The site on this target, an HTH marR-type domain-containing protein from an unclassified Cellulomonas, poses a problem of mixed chemistry. Methionine, leucine and valine side chains lie among arginines, aspartates, threonines and exposed loop backbone, so a binder has to cover greasy surface without leaving polar groups stranded. The starting design is a helical minibinder of 67 residues.

Target sequence: MGGTMVRSATEEALLEAARGLMRISLHAADGVGDVSVVQLRALTVLDHLGQANLGDLADRMGVTPSTTSRLVDRLVVAGLVERATAEHSRREVTLRLTTHGRATLQRYDDLRLAALQGLLATLPDPEREVALRGLLALGSGAAAVGRS

Starting binder: MSEERKKKLEKFISDLREMAKGAPPEIKEQVAEAIDFAIEMAGNEDFDFEVFLELVKEEVRRKLERQ

Modelled complex:
């Protein structure tokens, strides 16, 4: 067990489930055009914040301001994010989603939701209910870790 | 950072750099961006590090196939 990469059946099932969710996200990303999953993560974070300076976005992304700044530059060029001056200070720059950025994120989420609903619909009712409860529990746990 | 995470990160960087050889500039830039994020995420406490690496690698592969 110590240094061996032998996985239990439960661990293998968890990895298979994670890969299934990954495929759903990748398929949705393909559907919204030339936007990377890193970019979609940034749009998601910024949408939750509403409006944020670079430091706040970087903190939530878990990366440095310099790495975040390069990502933001690409998002601005793509028309997904815009820079604005803060209402109380012309020296403070804030970031927010453009109308196009919000629409892109909404379509990404809609595509993921449709895929998940389609997958659940292939399951018999007892299995569907169990799967839904499991996904909701995992979603709650993931949101809690992300806020930390 | 655990030895396992370090090895996964190193292989990810190597694989992505190899995949990006001869790729269009946009994909090369995406790869560079993803490597920066992966390095910084590897130093953090996160449960999605391995999933992130797999997601990005598969994303790049799919984009290259559409070229």
């Amino acid at each position: 067990m110590g240094g061996t990469m032998v996985r239990s059946a439960t661990e293998e099932a968890l990895l298979e489930a994670a890969r299934g969710l990954m495929r759903i996200s990748l398929h949705a990303a393909d559907g919204v055009g030339d936007v990377s999953v890193v970019q979609l993560r940034a749009l998601t974070v910024l949408d939750h914040l509403g409006q944020a300076n670079l430091g706040d976005l970087a903190d939530r992304m878990g990366v440095t301001p310099s790495t975040t700044s390069r990502l933001v530059d690409r998002l601005v060029v793509a028309g997904l994010v815009e820079r604005a001056t803060a209402e109380h200070s012309r020296r403070e720059v804030t970031l927010r989603l453009t109308t196009h950025g919000r629409a892109t994120l909404q379509r990404y989420d809609d595509l993921r939701l449709a895929a998940l609903q389609g997958l659940l619909a292939t399951l018999p009712d007892p299995e569907r209910e169990v799967a839904l409860r499991g996904l909701l529990a995992l979603g709650s746990g993931a949101a809690a870790v992300g806020r930390s | 950072m655990s030895e396992e995470r370090k090895k996964k990160l190193e292989k990810f960087i190597s694989d992505l750099r190899e995949m990006a050889k001869g790729a269009p500039p946009e994909i090369k830039e995406q790869v560079a961006e993803a490597i920066d994020f992966a390095i910084e995420m590897a130093g953090n406490e996160d449960f999605d590090f391995e999933v992130f690496l797999e997601l990005v690698k598969e994303e790049v592969r799919r984009k290259l196939e559409r070229q």

The binder's helix 2 faces the target around Val38 and from Met61 to Arg74, while its helix 3 runs past target Met22, Leu26, Asp30 and Val37. Every structure here, and every gain, loss or lack of change, is computed rather than measured. Each mutant is made from, and compared with, the best design so far, called the parent.

## Mutant 1: R62N/R66K

R62N/R66K, near the end of helix 3, is a predicted loss. Binder Arg62 rests against target Leu26 and pairs with Asp30, whereas Asn62 holds neither; Lys66 preserves its own salt bridge to Asp30. The binder's loop also lets go of target Val145 and Arg41. Position 62 is the likelier cause, though the edits are not separated.

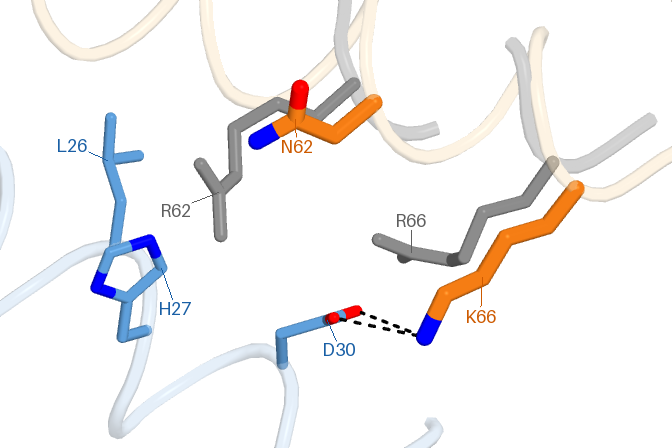
R62N/R66K with target Leu26, His27 and Asp30, showing old side chains in gray, new ones in orange and target residues in blue. Dashes in these pictures mark polar contacts in a single prediction; the description keeps to bonds found in a majority of the models.

## Mutant 2: E59S/R66S

With E59S/R66S, the design is less likely to bind, by the model. Binder Glu59 lies against target Leu26, Ser36 and Val37 and hydrogen-bonds to the Val37 backbone. Ser59 only grazes that patch, and Ser66 gives up the salt bridge to target Asp30. Serine seems too short for either job, and new hydrogen bonds elsewhere do not compensate.

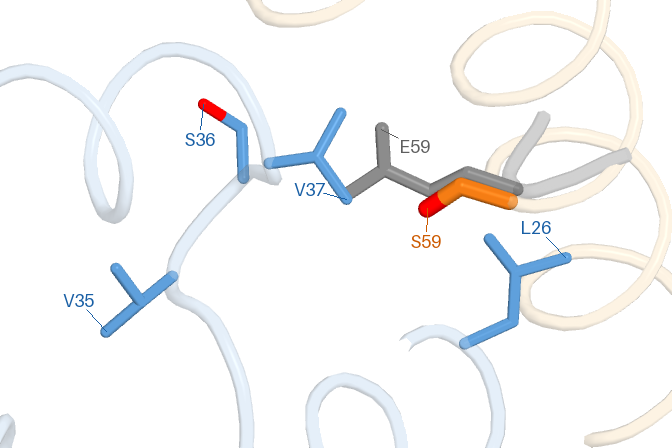
E59S with target Leu26, Val35, Ser36 and Val37.

## Mutant 3: V51M

V51M, early in helix 3, gives a predicted gain and becomes the parent. Neither valine nor methionine holds a lasting contact with the target at this stage. A hydrogen bond appears between binder Glu33 and target Ser36, but it is on the other binder helix, and the contacts offer no direct explanation.

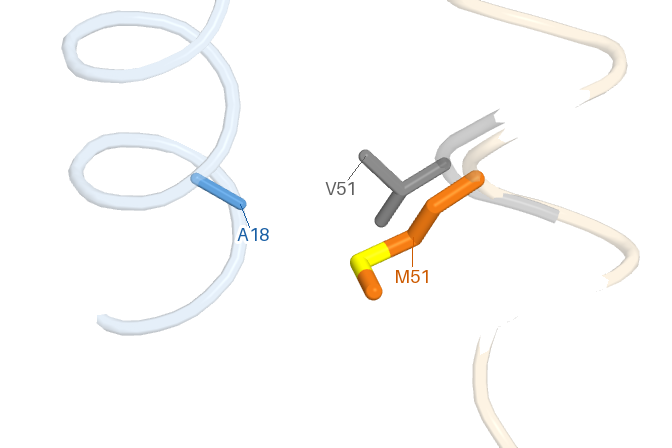
V51M with target Ala18.

## Mutant 4: E26K/L55Q

The model rates E26K/L55Q more likely to bind, and both edits are carried forward. On helix 2, Lys26 settles against target Asp34, which Glu26 only brushed, plausibly because repulsion gives way to attraction. On helix 3, Gln55 covers target Met22, Leu26 and Val37, as leucine did. Binder Glu54 also gains a salt bridge to target Arg19. Neither edit can be credited alone.

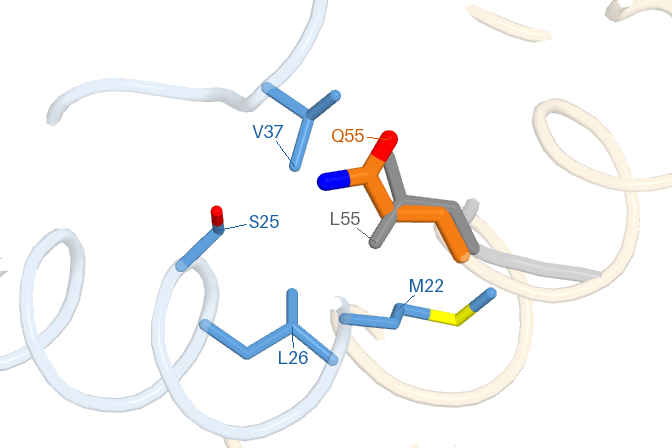
L55Q with target Met22, Ser25, Leu26 and Val37.

## Mutant 5: F37Y

F37Y leaves the prediction about level and is not kept. Binder Phe37, on helix 2, sits among target Val38, Met61, Val63, Thr67 and Leu71. Tyrosine adds a hydrogen bond to the Met61 backbone and reaches target Arg41, but loses Thr67 and Leu71. The new polar contact appears to offset the lost packing.

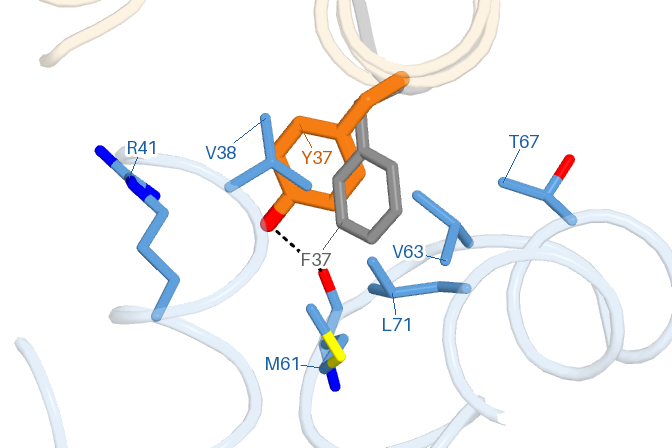
F37Y with target Val38, Arg41, Met61, Val63, Thr67 and Leu71.

## Mutant 6: Q55F

Q55F brings a predicted loss. The ring retains glutamine's contacts with target Met22, Leu26 and Val37 and adds Ser25, while binder Glu54 stops leaning on target Arg19. A rigid aromatic group may disturb how helix 3 sits, even on a largely nonpolar patch. Touching more of the target does not guarantee a better fit.

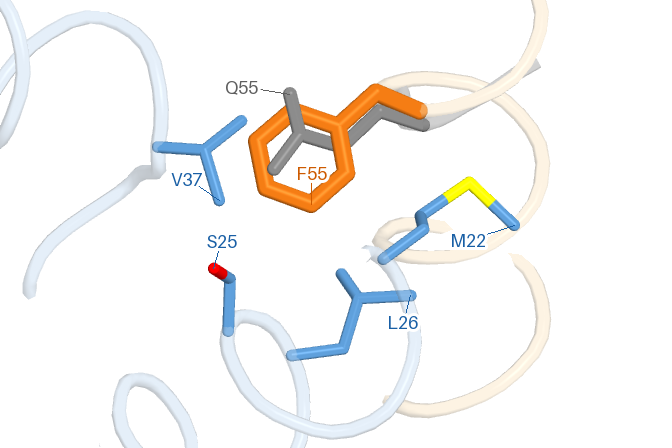
Q55F with target Met22, Ser25, Leu26 and Val37.

## Mutant 7: L53V/R66E

L53V/R66E makes the design far less likely to bind, by the model. Glu66 forfeits the arginine's salt bridge to target Asp30, while binder position 53 has no stable target partner before or after. Helix 2 contacts shift too, with Phe37 leaving target Thr67 and Leu71, and binder Asn44 loses its bond to target Gly62. This suggests that the whole binder sits differently.

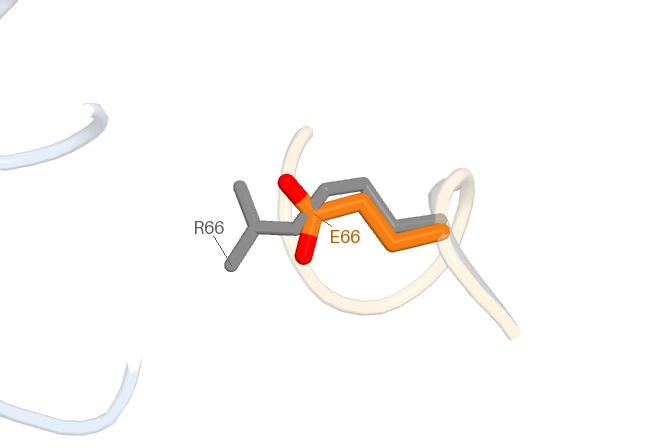
R66E, with the old binder laid onto the new pose and no target residue near enough to draw.

## Mutant 8: E33L/E40L

For E33L/E40L, both on helix 2, the predicted loss is large. In the parent, Glu33 pairs with target Arg74 and hydrogen-bonds to Ser36 and Gln39, while Glu40 bonds to target Thr64 and Thr67. Leucine can form none of these bonds, which probably accounts for the result. The mutant cannot be placed reliably on the target, so its contacts are unknown.

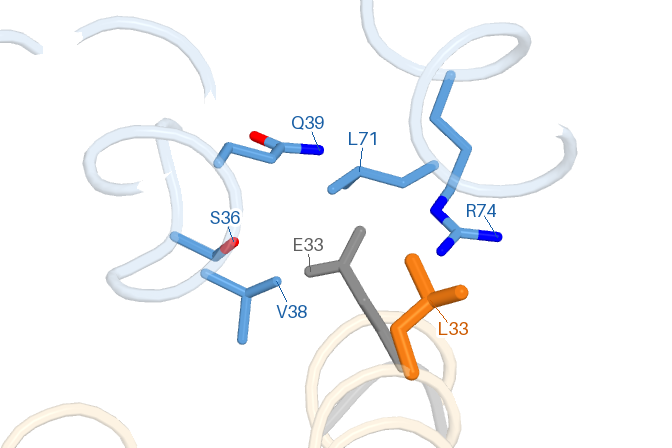
E33L, laid onto the earlier design's pose, with target Ser36, Val38, Gln39, Leu71 and Arg74.

## Mutant 9: E59W

E59W lowers the modelled likelihood of binding. Tryptophan keeps contact with target Ser36 and Val37 and adds Leu26, but drops the hydrogen bond to the Val37 backbone. Binder Lys63 gains a bond to the backbone of target Gly33 without making up the difference. An acceptor at position 59 seems worth more than extra nonpolar surface.

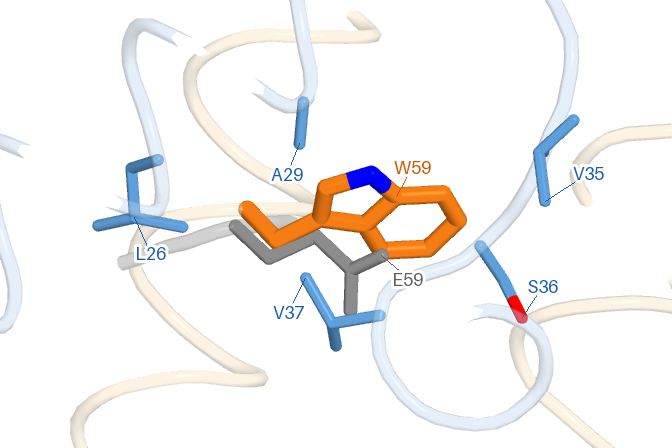
E59W with target Leu26, Ala29, Val35, Ser36 and Val37.

## Mutant 10: E29Q/N44D

E29Q/N44D produces a large predicted loss. On helix 2, Gln29 lies against target Arg74 as glutamate did. In the binder's loop, Asp44 loses asparagine's hydrogen bond to the backbone of target Gly62. An amide can donate to a backbone carbonyl and a carboxylate cannot, which may explain this, although removing a negative charge beside Arg74 could also contribute.

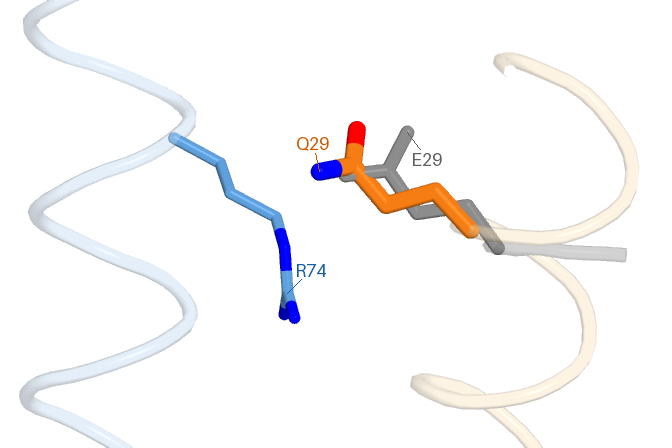
E29Q with target Arg74.

## Mutant 11: K63F

With K63F, on helix 3, the design is much less likely to bind, by the model. The parent's Lys63 only skims target Val35 and Ser36, and the mutant has no dependable placement. Such light contacts do not explain so large an effect; perhaps an aromatic ring is poorly accommodated beside this target loop.

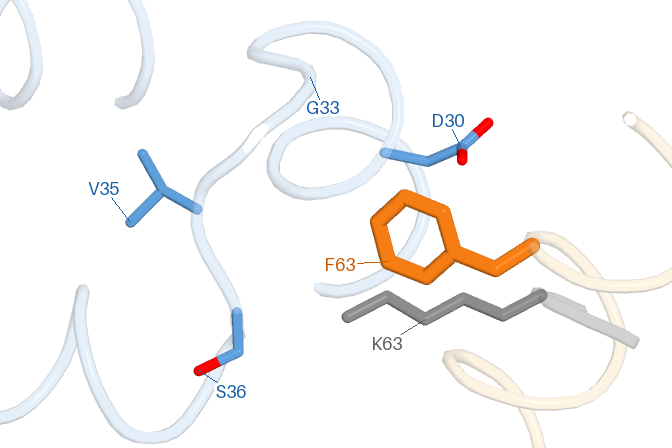
K63F with target Asp30, Gly33, Val35 and Ser36.

## Mutant 12: R66E

R66E on its own is a predicted loss. Binder Arg66 forms a salt bridge with target Asp30, whereas Glu66 places a like charge beside it, so repulsion probably replaces attraction. The loss is smaller than that of L53V/R66E on the same parent, suggesting that L53V adds a cost there despite having no lasting target contact.

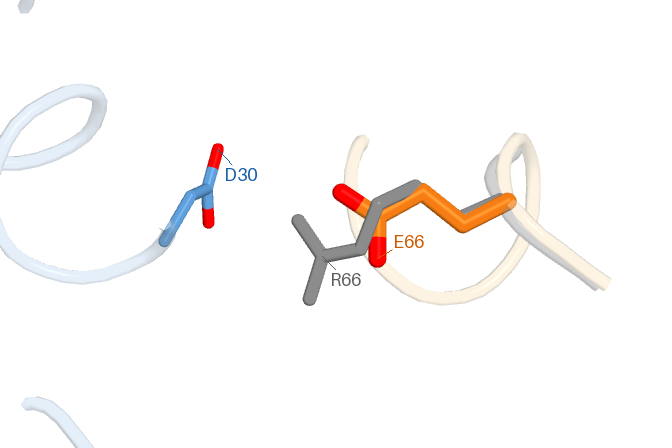
R66E with target Asp30.

## Mutant 13: F37M/N44L

F37M/N44L comes out as a large predicted loss. Met37 keeps target Val38 and Val63 but misses Met61, Thr67 and Leu71, and Leu44 cannot replace the hydrogen bond to target Gly62. The salt bridge from binder Asp48 to target Arg41 also disappears. Thinner packing and a loosened binder loop may both contribute.

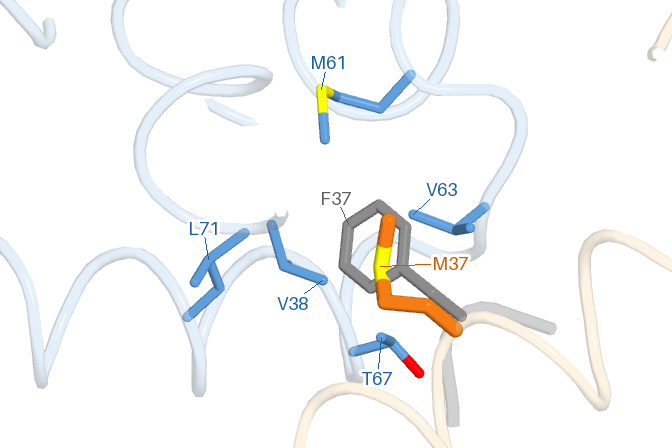
F37M with target Val38, Met61, Val63, Thr67 and Leu71.

## Mutant 14: F52R/E59Y

By the model, F52R/E59Y is far less likely to bind. In the parent's helix 3, Phe52 covers target Val38 and Glu59 bonds to the backbone of target Val37. No trustworthy arrangement emerges for the mutant. A charge against valine and the removal of a backbone-binding carboxylate are both plausible costs, but their shares are unknown.

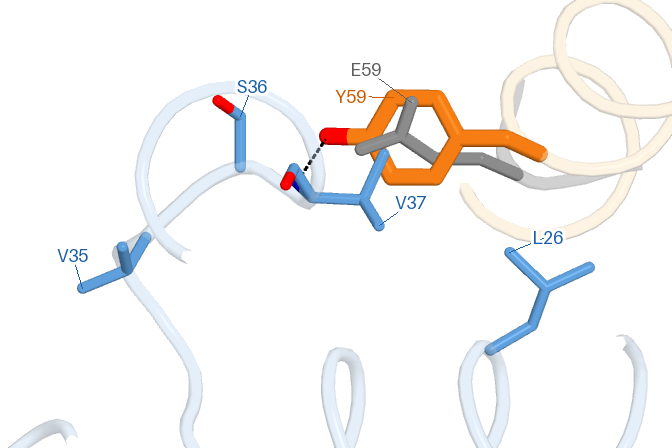
E59Y with target Leu26, Val35, Ser36 and Val37.

## Mutant 15: E33D/E40D

E33D/E40D yields a predicted gain and becomes the parent. Asp33 keeps the salt bridge to target Arg74, though it leaves Ser36, Val38, Gln39 and Leu71. Asp40 keeps the hydrogen bonds to target Thr64 and Thr67. Meanwhile binder Glu29 forms a salt bridge with Arg74, binder Asp36 meets Thr67, and binder Phe37 reaches target Arg41. Shorter acids may let helix 2 seat more snugly while preserving the chemistry that the leucines removed.

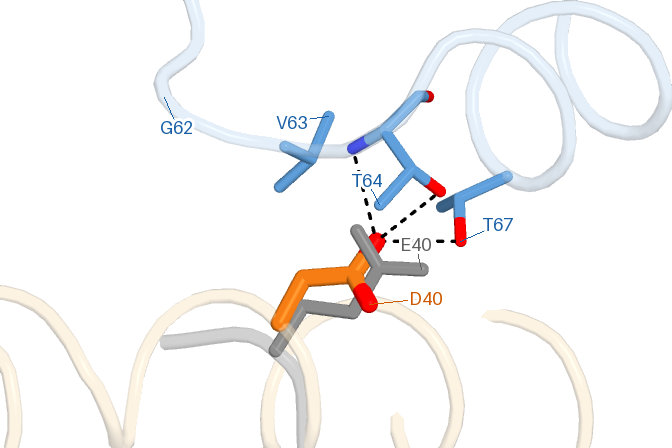
E40D with target Gly62, Val63, Thr64 and Thr67.

## Mutant 16: Q55F/R62Y

Q55F/R62Y is less likely to bind than this parent, by the model. Phe55 again adds target Ser25. Tyr62 stays against target His27 and Asp30, but lacks arginine's hydrogen bond to the former, its salt bridge to the latter and its contact with Leu26. Since Q55F is unfavorable alone in mutant 6, the cost of R62Y remains uncertain.

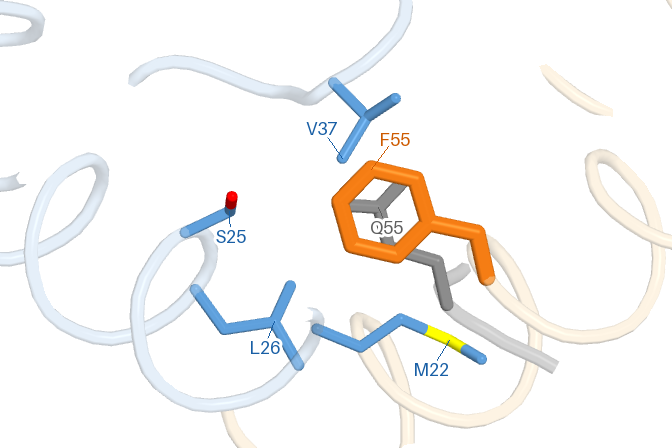
Q55F with target Met22, Ser25, Leu26 and Val37.

## Mutant 17: N44L/R62Y

N44L/R62Y leads to a large predicted loss. Leu44 merely grazes target Gly62, and Tyr62 touches only target Asp30, with no salt bridge. Binder Gln55 also slips off target Leu26. Each replacement of Asn44 so far accompanies a large loss, which points to its backbone hydrogen bond, although a second edit is always present.

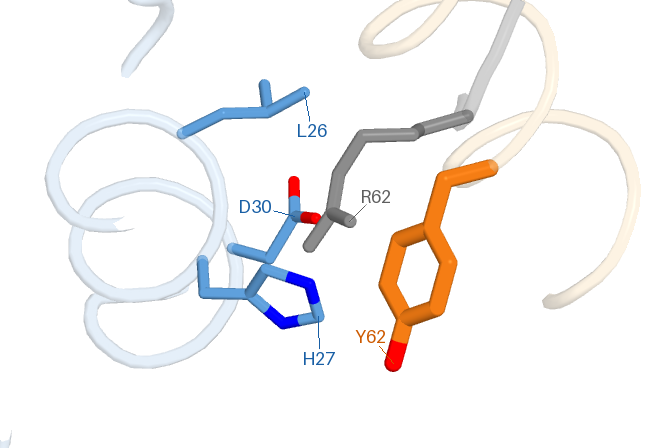
R62Y with target Leu26, His27 and Asp30.

## Mutant 18: K26D/Q55L

K26D/Q55L is roughly neutral in the model, and the parent stays. Asp26 abandons the lysine's salt bridge to target Asp34, while Leu55 covers target Met22, Leu26 and Val37 just as glutamine does. Either the edits offset each other or neither matters much in this parent. That cautions against assigning the gain in mutant 4 to Lys26 alone.

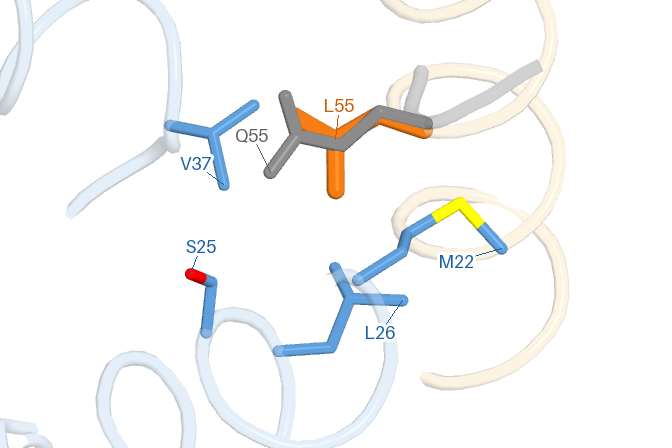
Q55L with target Met22, Ser25, Leu26 and Val37.

## Mutant 19: D33N/R62L

D33N/R62L registers a predicted loss. Asn33 loses the salt bridge to target Arg74 and hardly reaches it. Leu62 retains target Leu26 but gives up His27 and the salt bridge to Asp30. Binder Met51 also loses a contact it has acquired with target Ala18. Each edit removes a charge pair, so either could be responsible.

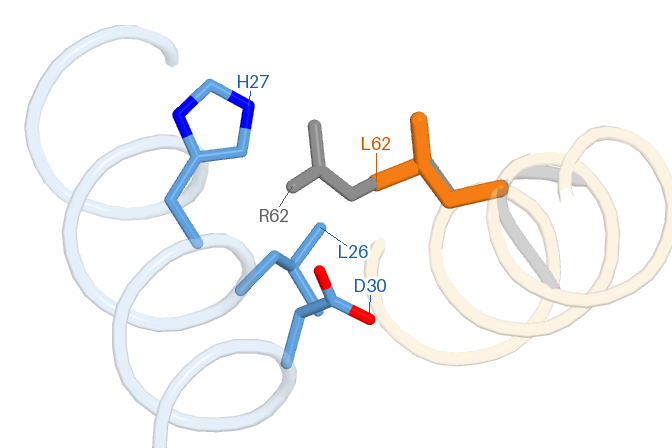
R62L with target Leu26, His27 and Asp30.

## The resulting design

The best design is mutant 15, which carries E26K/E33D/E40D/V51M/L55Q relative to the start. By the model, it is far more likely to bind than the starting design, and its interface is predicted with confidence.

Final binder: MSEERKKKLEKFISDLREMAKGAPPKIKEQVADAIDFAIDMAGNEDFDFEMFLEQVKEEVRRKLERQ

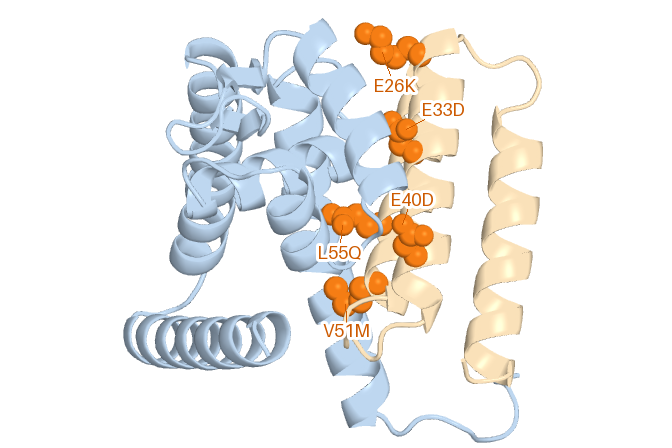
The whole final complex, with the target in pale blue, the binder in pale orange and side chains that differ from the start as orange spheres.

The predictions favor an aromatic center surrounded by well-matched polar groups. Binder Phe37 fills the patch around target Val38, Met61, Val63 and Leu71, where tyrosine does about as well, and binder Phe52 covers target Val38 and Arg41. Along helix 2, acids at 29, 33 and 36 meet target Arg74 and Arg70, and an acid at 40 accepts hydrogen bonds from target Thr64 and Thr67. Aspartates at 33 and 40, tested as a pair, are preferred to glutamates.

On helix 3, the model favors arginines at 62 and 66 facing target Asp30, with the cleaner evidence at 66. Exposed target backbone appears best served by binder Glu59 at Val37 and by the binder's loop residue Asn44 at Gly62. Methionine is preferred to valine at binder position 51, for unclear reasons, while position 55 seems to accept glutamine or leucine and Lys26 appears dispensable.

The predictions argue against an acid at 66, leucines in place of the acids at 33 and 40, phenylalanine at 55 or 63, and tryptophan at 59. Replacing binder Asn44, Phe52 or Arg62 also looks risky, though that evidence comes only from paired edits. At this site, the model generally favors keeping charge pairs and backbone hydrogen bonds over trading them for hydrophobic bulk.